# Designing a minibinder against an archaeal NIP7 protein

The target is the 60S ribosome subunit biogenesis protein NIP7 pre-PUA domain-containing protein from Archaea.

Target sequence: MMEGRFLNAKEKKPIYSALENQFGVLQKFDSALWMNAKKRVYLVNNDIAEFPIGQIRVDSFGLYIGEFLDPAFRPSVEGSQFISHLATKNILDLTEEQVRLYFQGDAFQIDQSLRGLFLLRSGDDIIGCAAAKDGMLINFHPKTRRIQHFHD

Starting binder sequence: NRYAIPEAANLKVEADNPEQTALVAELIAKQLYIALKNYGLTLEELKEAAKQQKVTLPGSKKEYKEALKKAIKKYPKEDAKILKEVVDSL

All structures and effects on binding described here are computer predictions, not measurements.

## 1. L23S

Binder Leu23, in helix 2, rests against the target's Phe51, Gln55 and Ile56. What does L23S do?

The mutation is expected to reduce affinity. Serine only grazes Phe51 and Ile56, and is probably too small and polar to cover this hydrophobic patch.

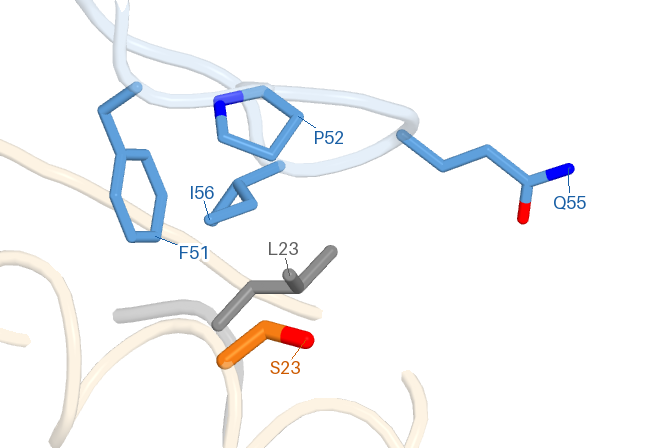
L23S beside target Phe51, Gln55 and Ile56, with the old side chain gray, the new one orange and target residues blue. Each close-up shows one of several predicted models, with close polar atoms joined by dashes; some don't hold up in repeat predictions, and the text doesn't count them.

## 2. I34Q

Farther along helix 2, Ile34 lies against target Asn45 and Ile48. How does I34Q fare?

This mutant is expected to reduce affinity sharply. It cannot be placed reliably on the target, so its contacts are unknown. Polar glutamine may be a poor partner for Ile48.

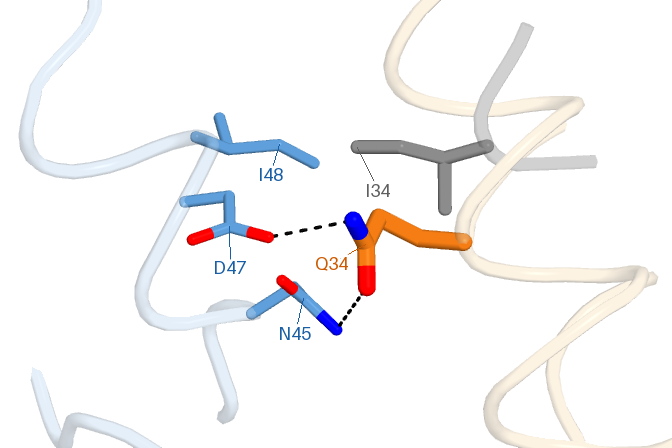
I34Q near target Asn45, Asp47 and Ile48.

## 3. Y3V and V13L

Tyr3 in helix 1 contacts target Leu63 and Phe82 and hydrogen-bonds to the Phe82 backbone. Val13 in strand 1 meets target Ile56 and Val58. What follows from Y3V with V13L?

A large reduction in affinity is expected, and no trustworthy binding arrangement emerges. Losing the ring or crowding the strand could each be responsible.

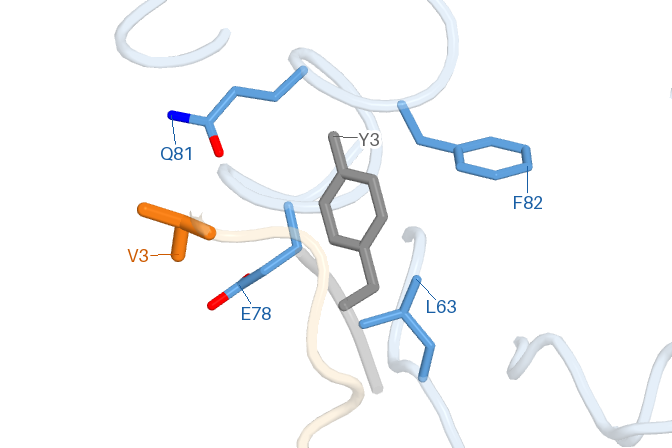
Y3V, overlaid on the earlier design's pose, with target Leu63, Gln81 and Phe82.

## 4. Y3F and N38Q

Y3F removes the hydroxyl from the ring beside target Leu63 and Phe82. N38Q lengthens a helix 2 residue that just reaches target Asn45 and Asp47. What is their joint effect?

They are expected to enhance affinity, and both are carried forward. Phe3 nestles against target Leu63, Gln81 and Phe82, while Gln38 hydrogen-bonds to Asn45 and Asp47. The bond to the Phe82 backbone disappears, as does binder Asn10's to target Ser60. Keeping the ring and extending the amide plausibly outweigh these losses, though neither mutation is tested alone.

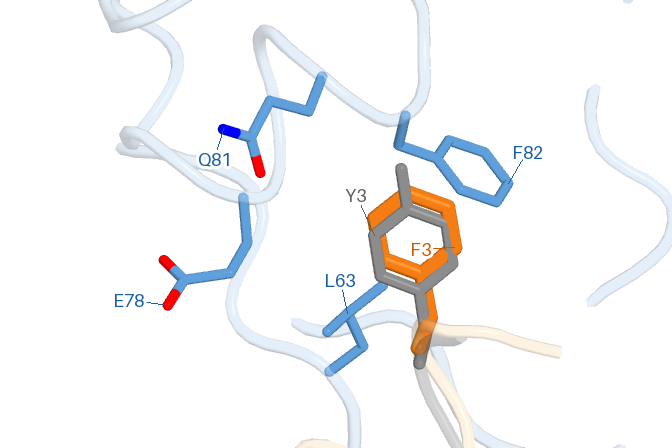
Y3F among target Leu63, Gln81 and Phe82.

## 5. Q31M and I34V

In helix 2, Gln31 touches target Ile48, and Ile34 now touches target Asn45, Asp47 and Ile48. How do Q31M and I34V compare?

The pair is expected to enhance affinity and joins the best design so far. Both new residues contact Ile48, Val34 also meets Asn45, and binder Glu7 gains a hydrogen bond to the Asn45 backbone. Binder Asn10 loses a backbone bond to target Phe61. More hydrophobic surroundings for Ile48 may explain the shared gain.

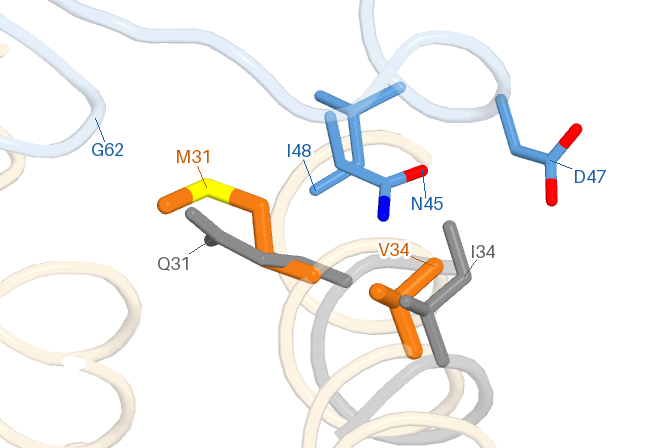
Q31M and I34V with target Asn45, Asp47 and Ile48.

## 6. E7Q

Glu7 in helix 1 bonds to the backbone of target Asn45 and lies against target Gly62 and Leu63. What happens when E7Q removes its charge?

Affinity is expected to stay about the same, and Glu7 is retained. Gln7 keeps only the Leu63 contact, suggesting that the charge and the hydrogen bond contribute little.

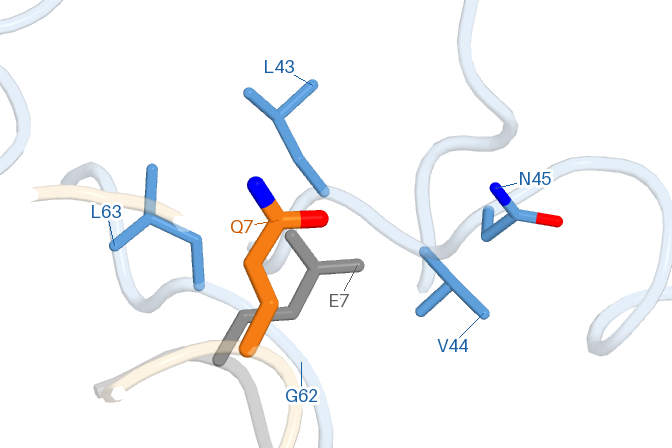
E7Q near target Asn45, Gly62 and Leu63.

## 7. E14P

Glu14 in strand 1 holds target Arg57 through backbone hydrogen bonding, packing and a salt bridge. What does E14P bring?

Proline is expected to reduce affinity greatly. It makes no lasting target contact, and the binder shifts, its Asn10 pairing with target Asp59 and Ser60 instead of Gly62. Proline lacks a backbone NH, so it probably breaks the pairing between binder and target strands here.

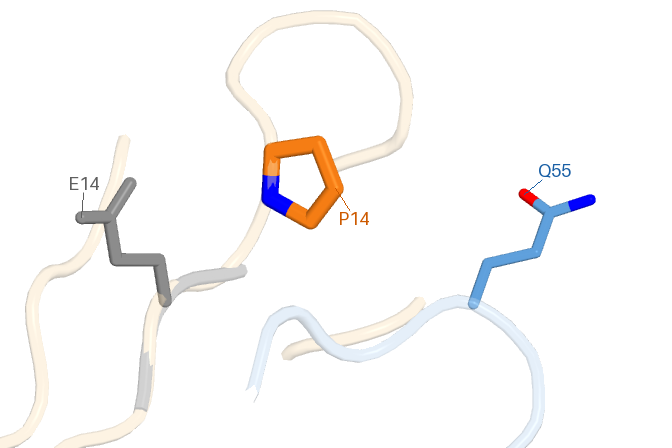
E14P near target Gln55, with the old binder overlaid on the new pose.

## 8. E14M and T56V

E14M replaces the same partner of target Arg57, while T56V alters a strand 2 residue with no stable target contact. Where does this leave the design?

Little change in affinity is expected, and neither mutation is kept. Met14 loses the salt bridge but preserves backbone pairing and packing with Arg57, and binder Val56 stays off the interface. The backbone at position 14 therefore seems to matter more than the charge.

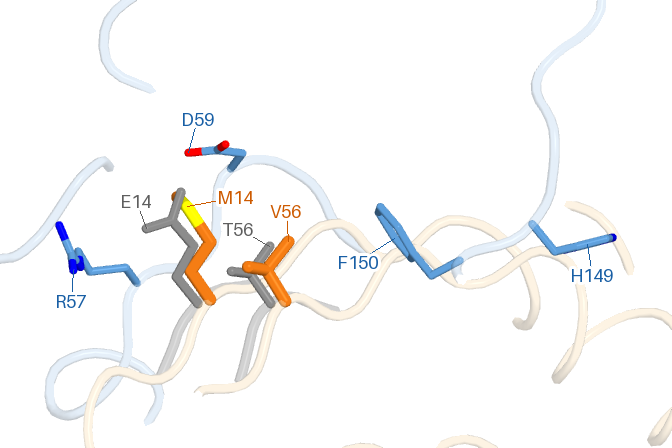
E14M and T56V, shown with target Arg57 and Asp59.

## 9. Y39H and Q53M

Tyr39 in helix 2 hydrogen-bonds to target Asn45, whereas the binder's loop residue Gln53 has no regular target partner. What comes of Y39H with Q53M?

The combination is expected to reduce affinity substantially. His39 merely brushes Asn45, and Met53 remains unengaged. Binder Leu27 also loses contact with target Ile53. Histidine may be too short to replace tyrosine's hydrogen bond, although Q53M could contribute.

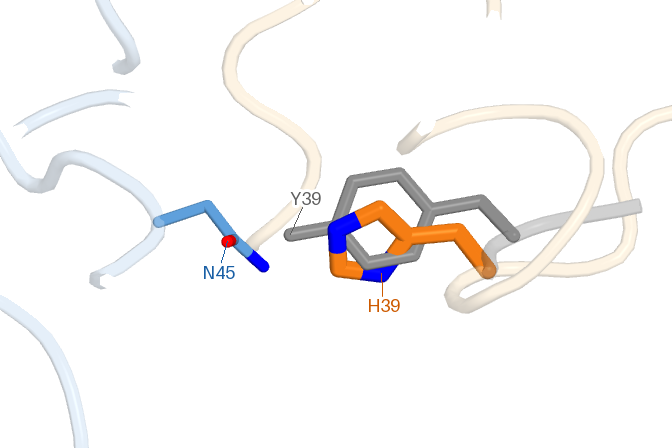
Y39H beside target Asn45.

## 10. V34S and V55F

Val34 sits against target Asn45 and Ile48, while binder Val55 in strand 2 makes no persistent target contact. How does a mutant with V34S and V55F behave?

Its expected affinity is much reduced. Ser34 hydrogen-bonds to Asn45 and still meets Ile48, and Phe55 does not engage the target, so the contacts offer no clear explanation. Serine may be too polar beside Ile48, or phenylalanine may strain the binder's fold.

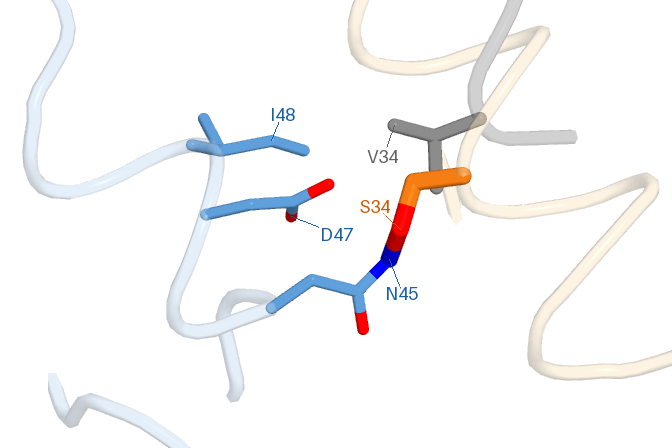
V34S with target Asn45, Asp47 and Ile48.

## 11. L27R

Leu27, midway along helix 2, leans on target Phe51 and Ile53. What is the effect of L27R?

Arginine is expected to reduce affinity severely, and the binder's placement becomes uncertain. A likely cause is the cost of burying a charge among hydrophobic side chains.

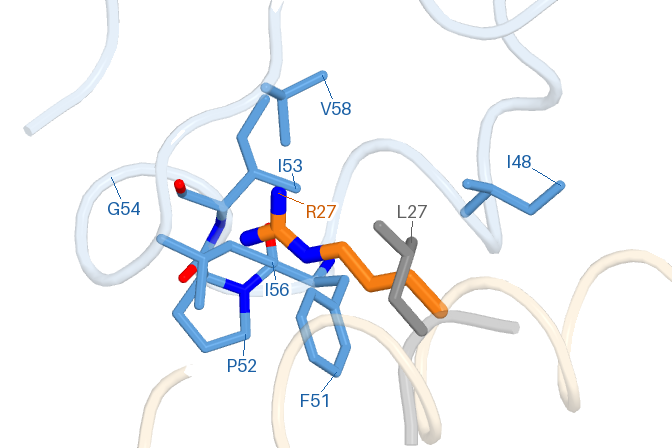
L27R, overlaid on the earlier design's pose, with target Ile48, Phe51, Ile53 and Ile56.

## 12. V24E

One helical turn earlier, Val24 contacts target Ile56. What about V24E?

A steep reduction in affinity is expected, with no dependable model of the complex. Glutamate would probably have to shed water against Ile56, which offers no polar side-chain partner in return.

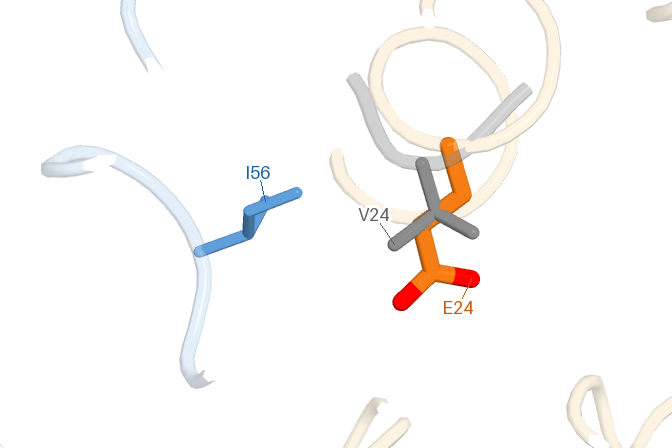
V24E next to target Ile56.

## 13. V34A

V34A trims the valine lying against target Asn45 and Ile48 to a methyl group. How does the interface respond?

The mutation is expected to reduce affinity. Ala34 hardly reaches Ile48, and binder Lys30 loses its hydrogen bond to the backbone of target Asp47. Together with the glutamine and serine mutants, this suggests that position 34 needs both nonpolar character and some bulk.

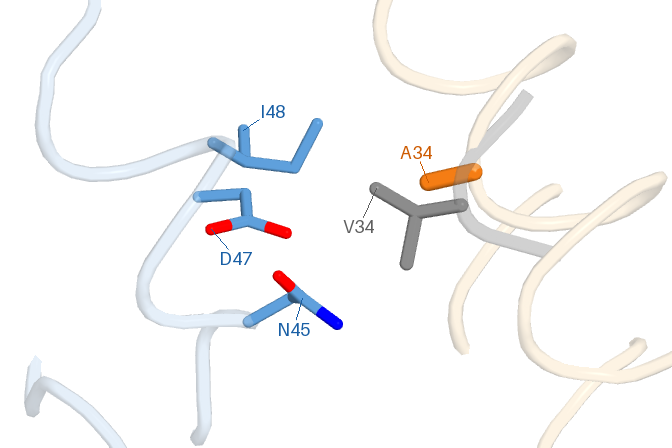
V34A near target Asn45, Asp47 and Ile48.

## 14. E14L and Y39F

Glu14 pairs with target Arg57, and Tyr39 hydrogen-bonds to target Asn45. What do E14L and Y39F do together?

They are expected to reduce affinity greatly. Leu14 keeps the backbone pairing and packing without the salt bridge, while Phe39 only skims Asn45. Since methionine at 14 makes the same contacts and is tolerated, the missing tyrosine hydroxyl is the likelier cause, though it is not isolated.

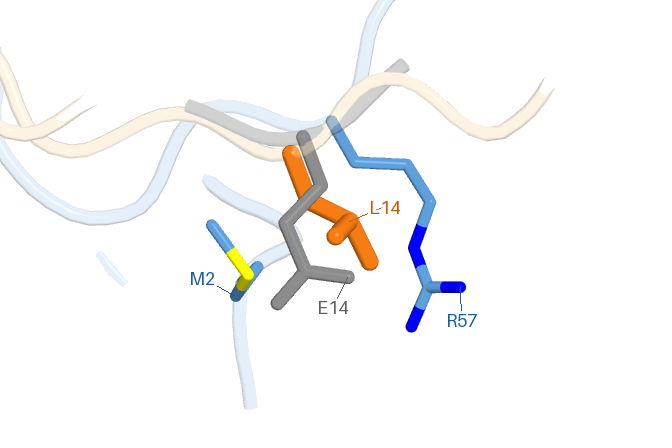
E14L with target Met2 and Arg57.

## 15. L27F and L90I

Leu27 touches target Phe51 and Ile53, and the binder's last residue, Leu90, lies outside the interface. What results from L27F plus L90I?

Reduced affinity is expected. Phe27 additionally reaches target Ile48, Ile56 and Phe61, and Ile90 stays uninvolved. However, binder Leu23 loses its packing against Phe51, as does binder Lys30 against Ile48. The ring may gain its contacts by displacing its neighbours.

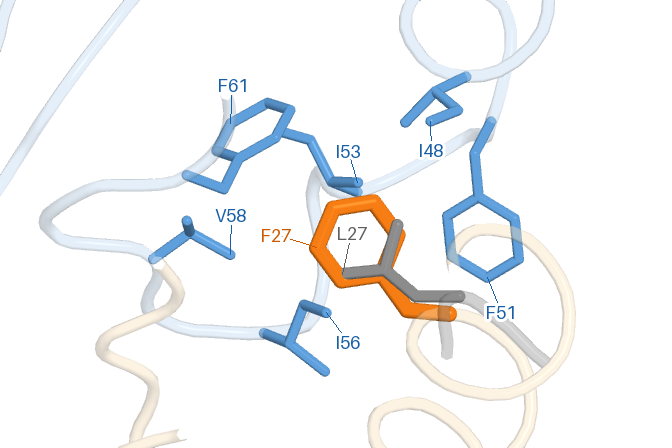
L27F among target Ile48, Phe51, Ile53, Ile56 and Phe61.

## 16. Q53Y

Binder Gln53 sits in a loop without sustained target contact. What does Q53Y change?

It is expected to enhance affinity and enters the best design so far. Tyr53 does not engage the target either. Elsewhere, binder Asn10 regains its hydrogen bond to target Ser60 and replaces binder Leu11 against target Phe61. The effect may be indirect, but the contacts do not show how it arises.

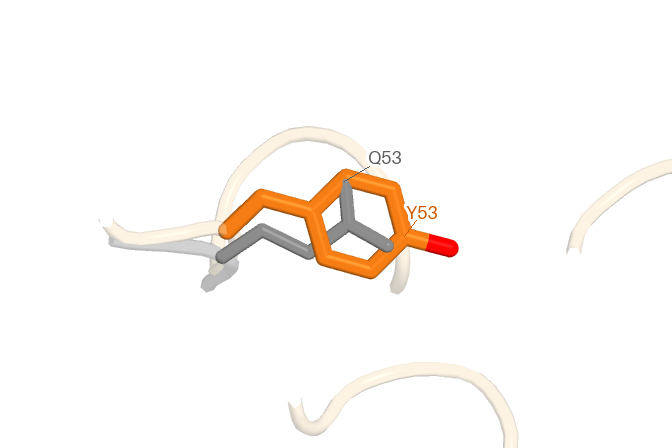
Q53Y, with no target residue near enough to draw.

## 17. R2W and Q38M

Near the binder's N-terminus, Arg2 lightly touches target Gln81, while Gln38 hydrogen-bonds to target Asn45 and Asp47. How do R2W and Q38M fare?

This mutant is expected to reduce affinity markedly. Trp2 finds no stable partner, and Met38 only grazes Asn45. Binder Tyr39 loses its bond to Asn45, and binder Phe3 and Glu7 no longer pack against target Leu63. Losing the polar network around Asn45 is a plausible cause, though R2W may share responsibility.

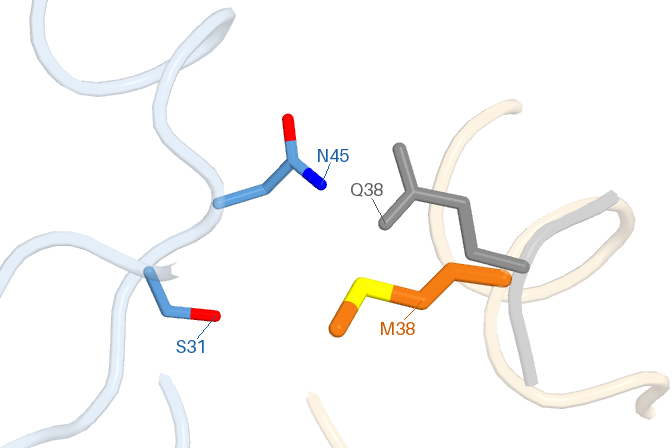
Q38M near target Ser31 and Asn45, with the old binder overlaid on the new pose.

## 18. E7F and E26V

Glu7 rests against target Gly62 and Leu63, and Glu26 in helix 2 against target Phe51. What happens when E7F and E26V make both hydrophobic?

The expected reduction in affinity is large. Phe7 contacts target Leu43 and Leu63, and Val26 still meets Phe51, so the contacts explain little. Because E7Q is tolerated, the ring's bulk or the change at 26 seems a likelier cause than lost charge at 7.

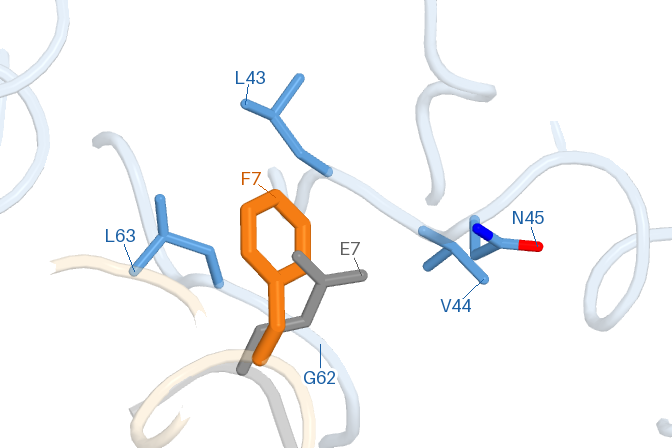
E7F beside target Leu43, Gly62 and Leu63.

## The final design

The best design overall is mutant 16, carrying Y3F, Q31M, I34V, N38Q and Q53Y. Together these are expected to enhance affinity greatly over the start, and the interface is predicted with confidence.

Final binder sequence: NRFAIPEAANLKVEADNPEQTALVAELIAKMLYVALKQYGLTLEELKEAAKQYKVTLPGSKKEYKEALKKAIKKYPKEDAKILKEVVDSL

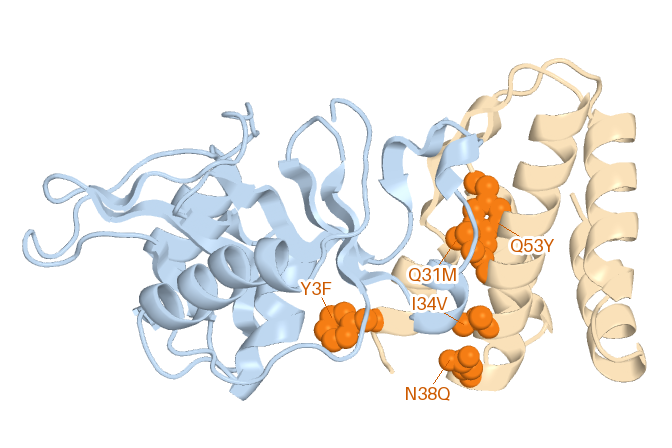
The final complex, with the target pale blue, the binder pale orange and side chains that differ from the start as orange spheres.

## What this target wants from a binder

The predictions favor a helix with medium-sized hydrophobic side chains facing target Ile48, Phe51, Ile53 and Ile56, supplied here by binder Leu23, Val24, Leu27, Met31 and Val34. They disfavor charge at 24 or 27 and small or polar residues at 23 or 34. A ring at 27 may be too large.

They also favor an intact binder strand, in which Asn10, Lys12 and Glu14 pair with the target backbone between Arg57 and Gly62, and Val13 covers target Ile56 and Val58. The salt bridge at binder position 14 appears dispensable, but proline there should be avoided.

Around target Asn45 and Asp47, the preferred side chains are polar and long enough to form hydrogen bonds, like binder Gln38 and Tyr39. Against target Leu63 and Phe82, the better designs keep an aromatic ring at binder position 3, with no need for a hydroxyl. Tyrosine at binder position 53 is favored too, showing that a residue outside the interface can still influence predicted affinity.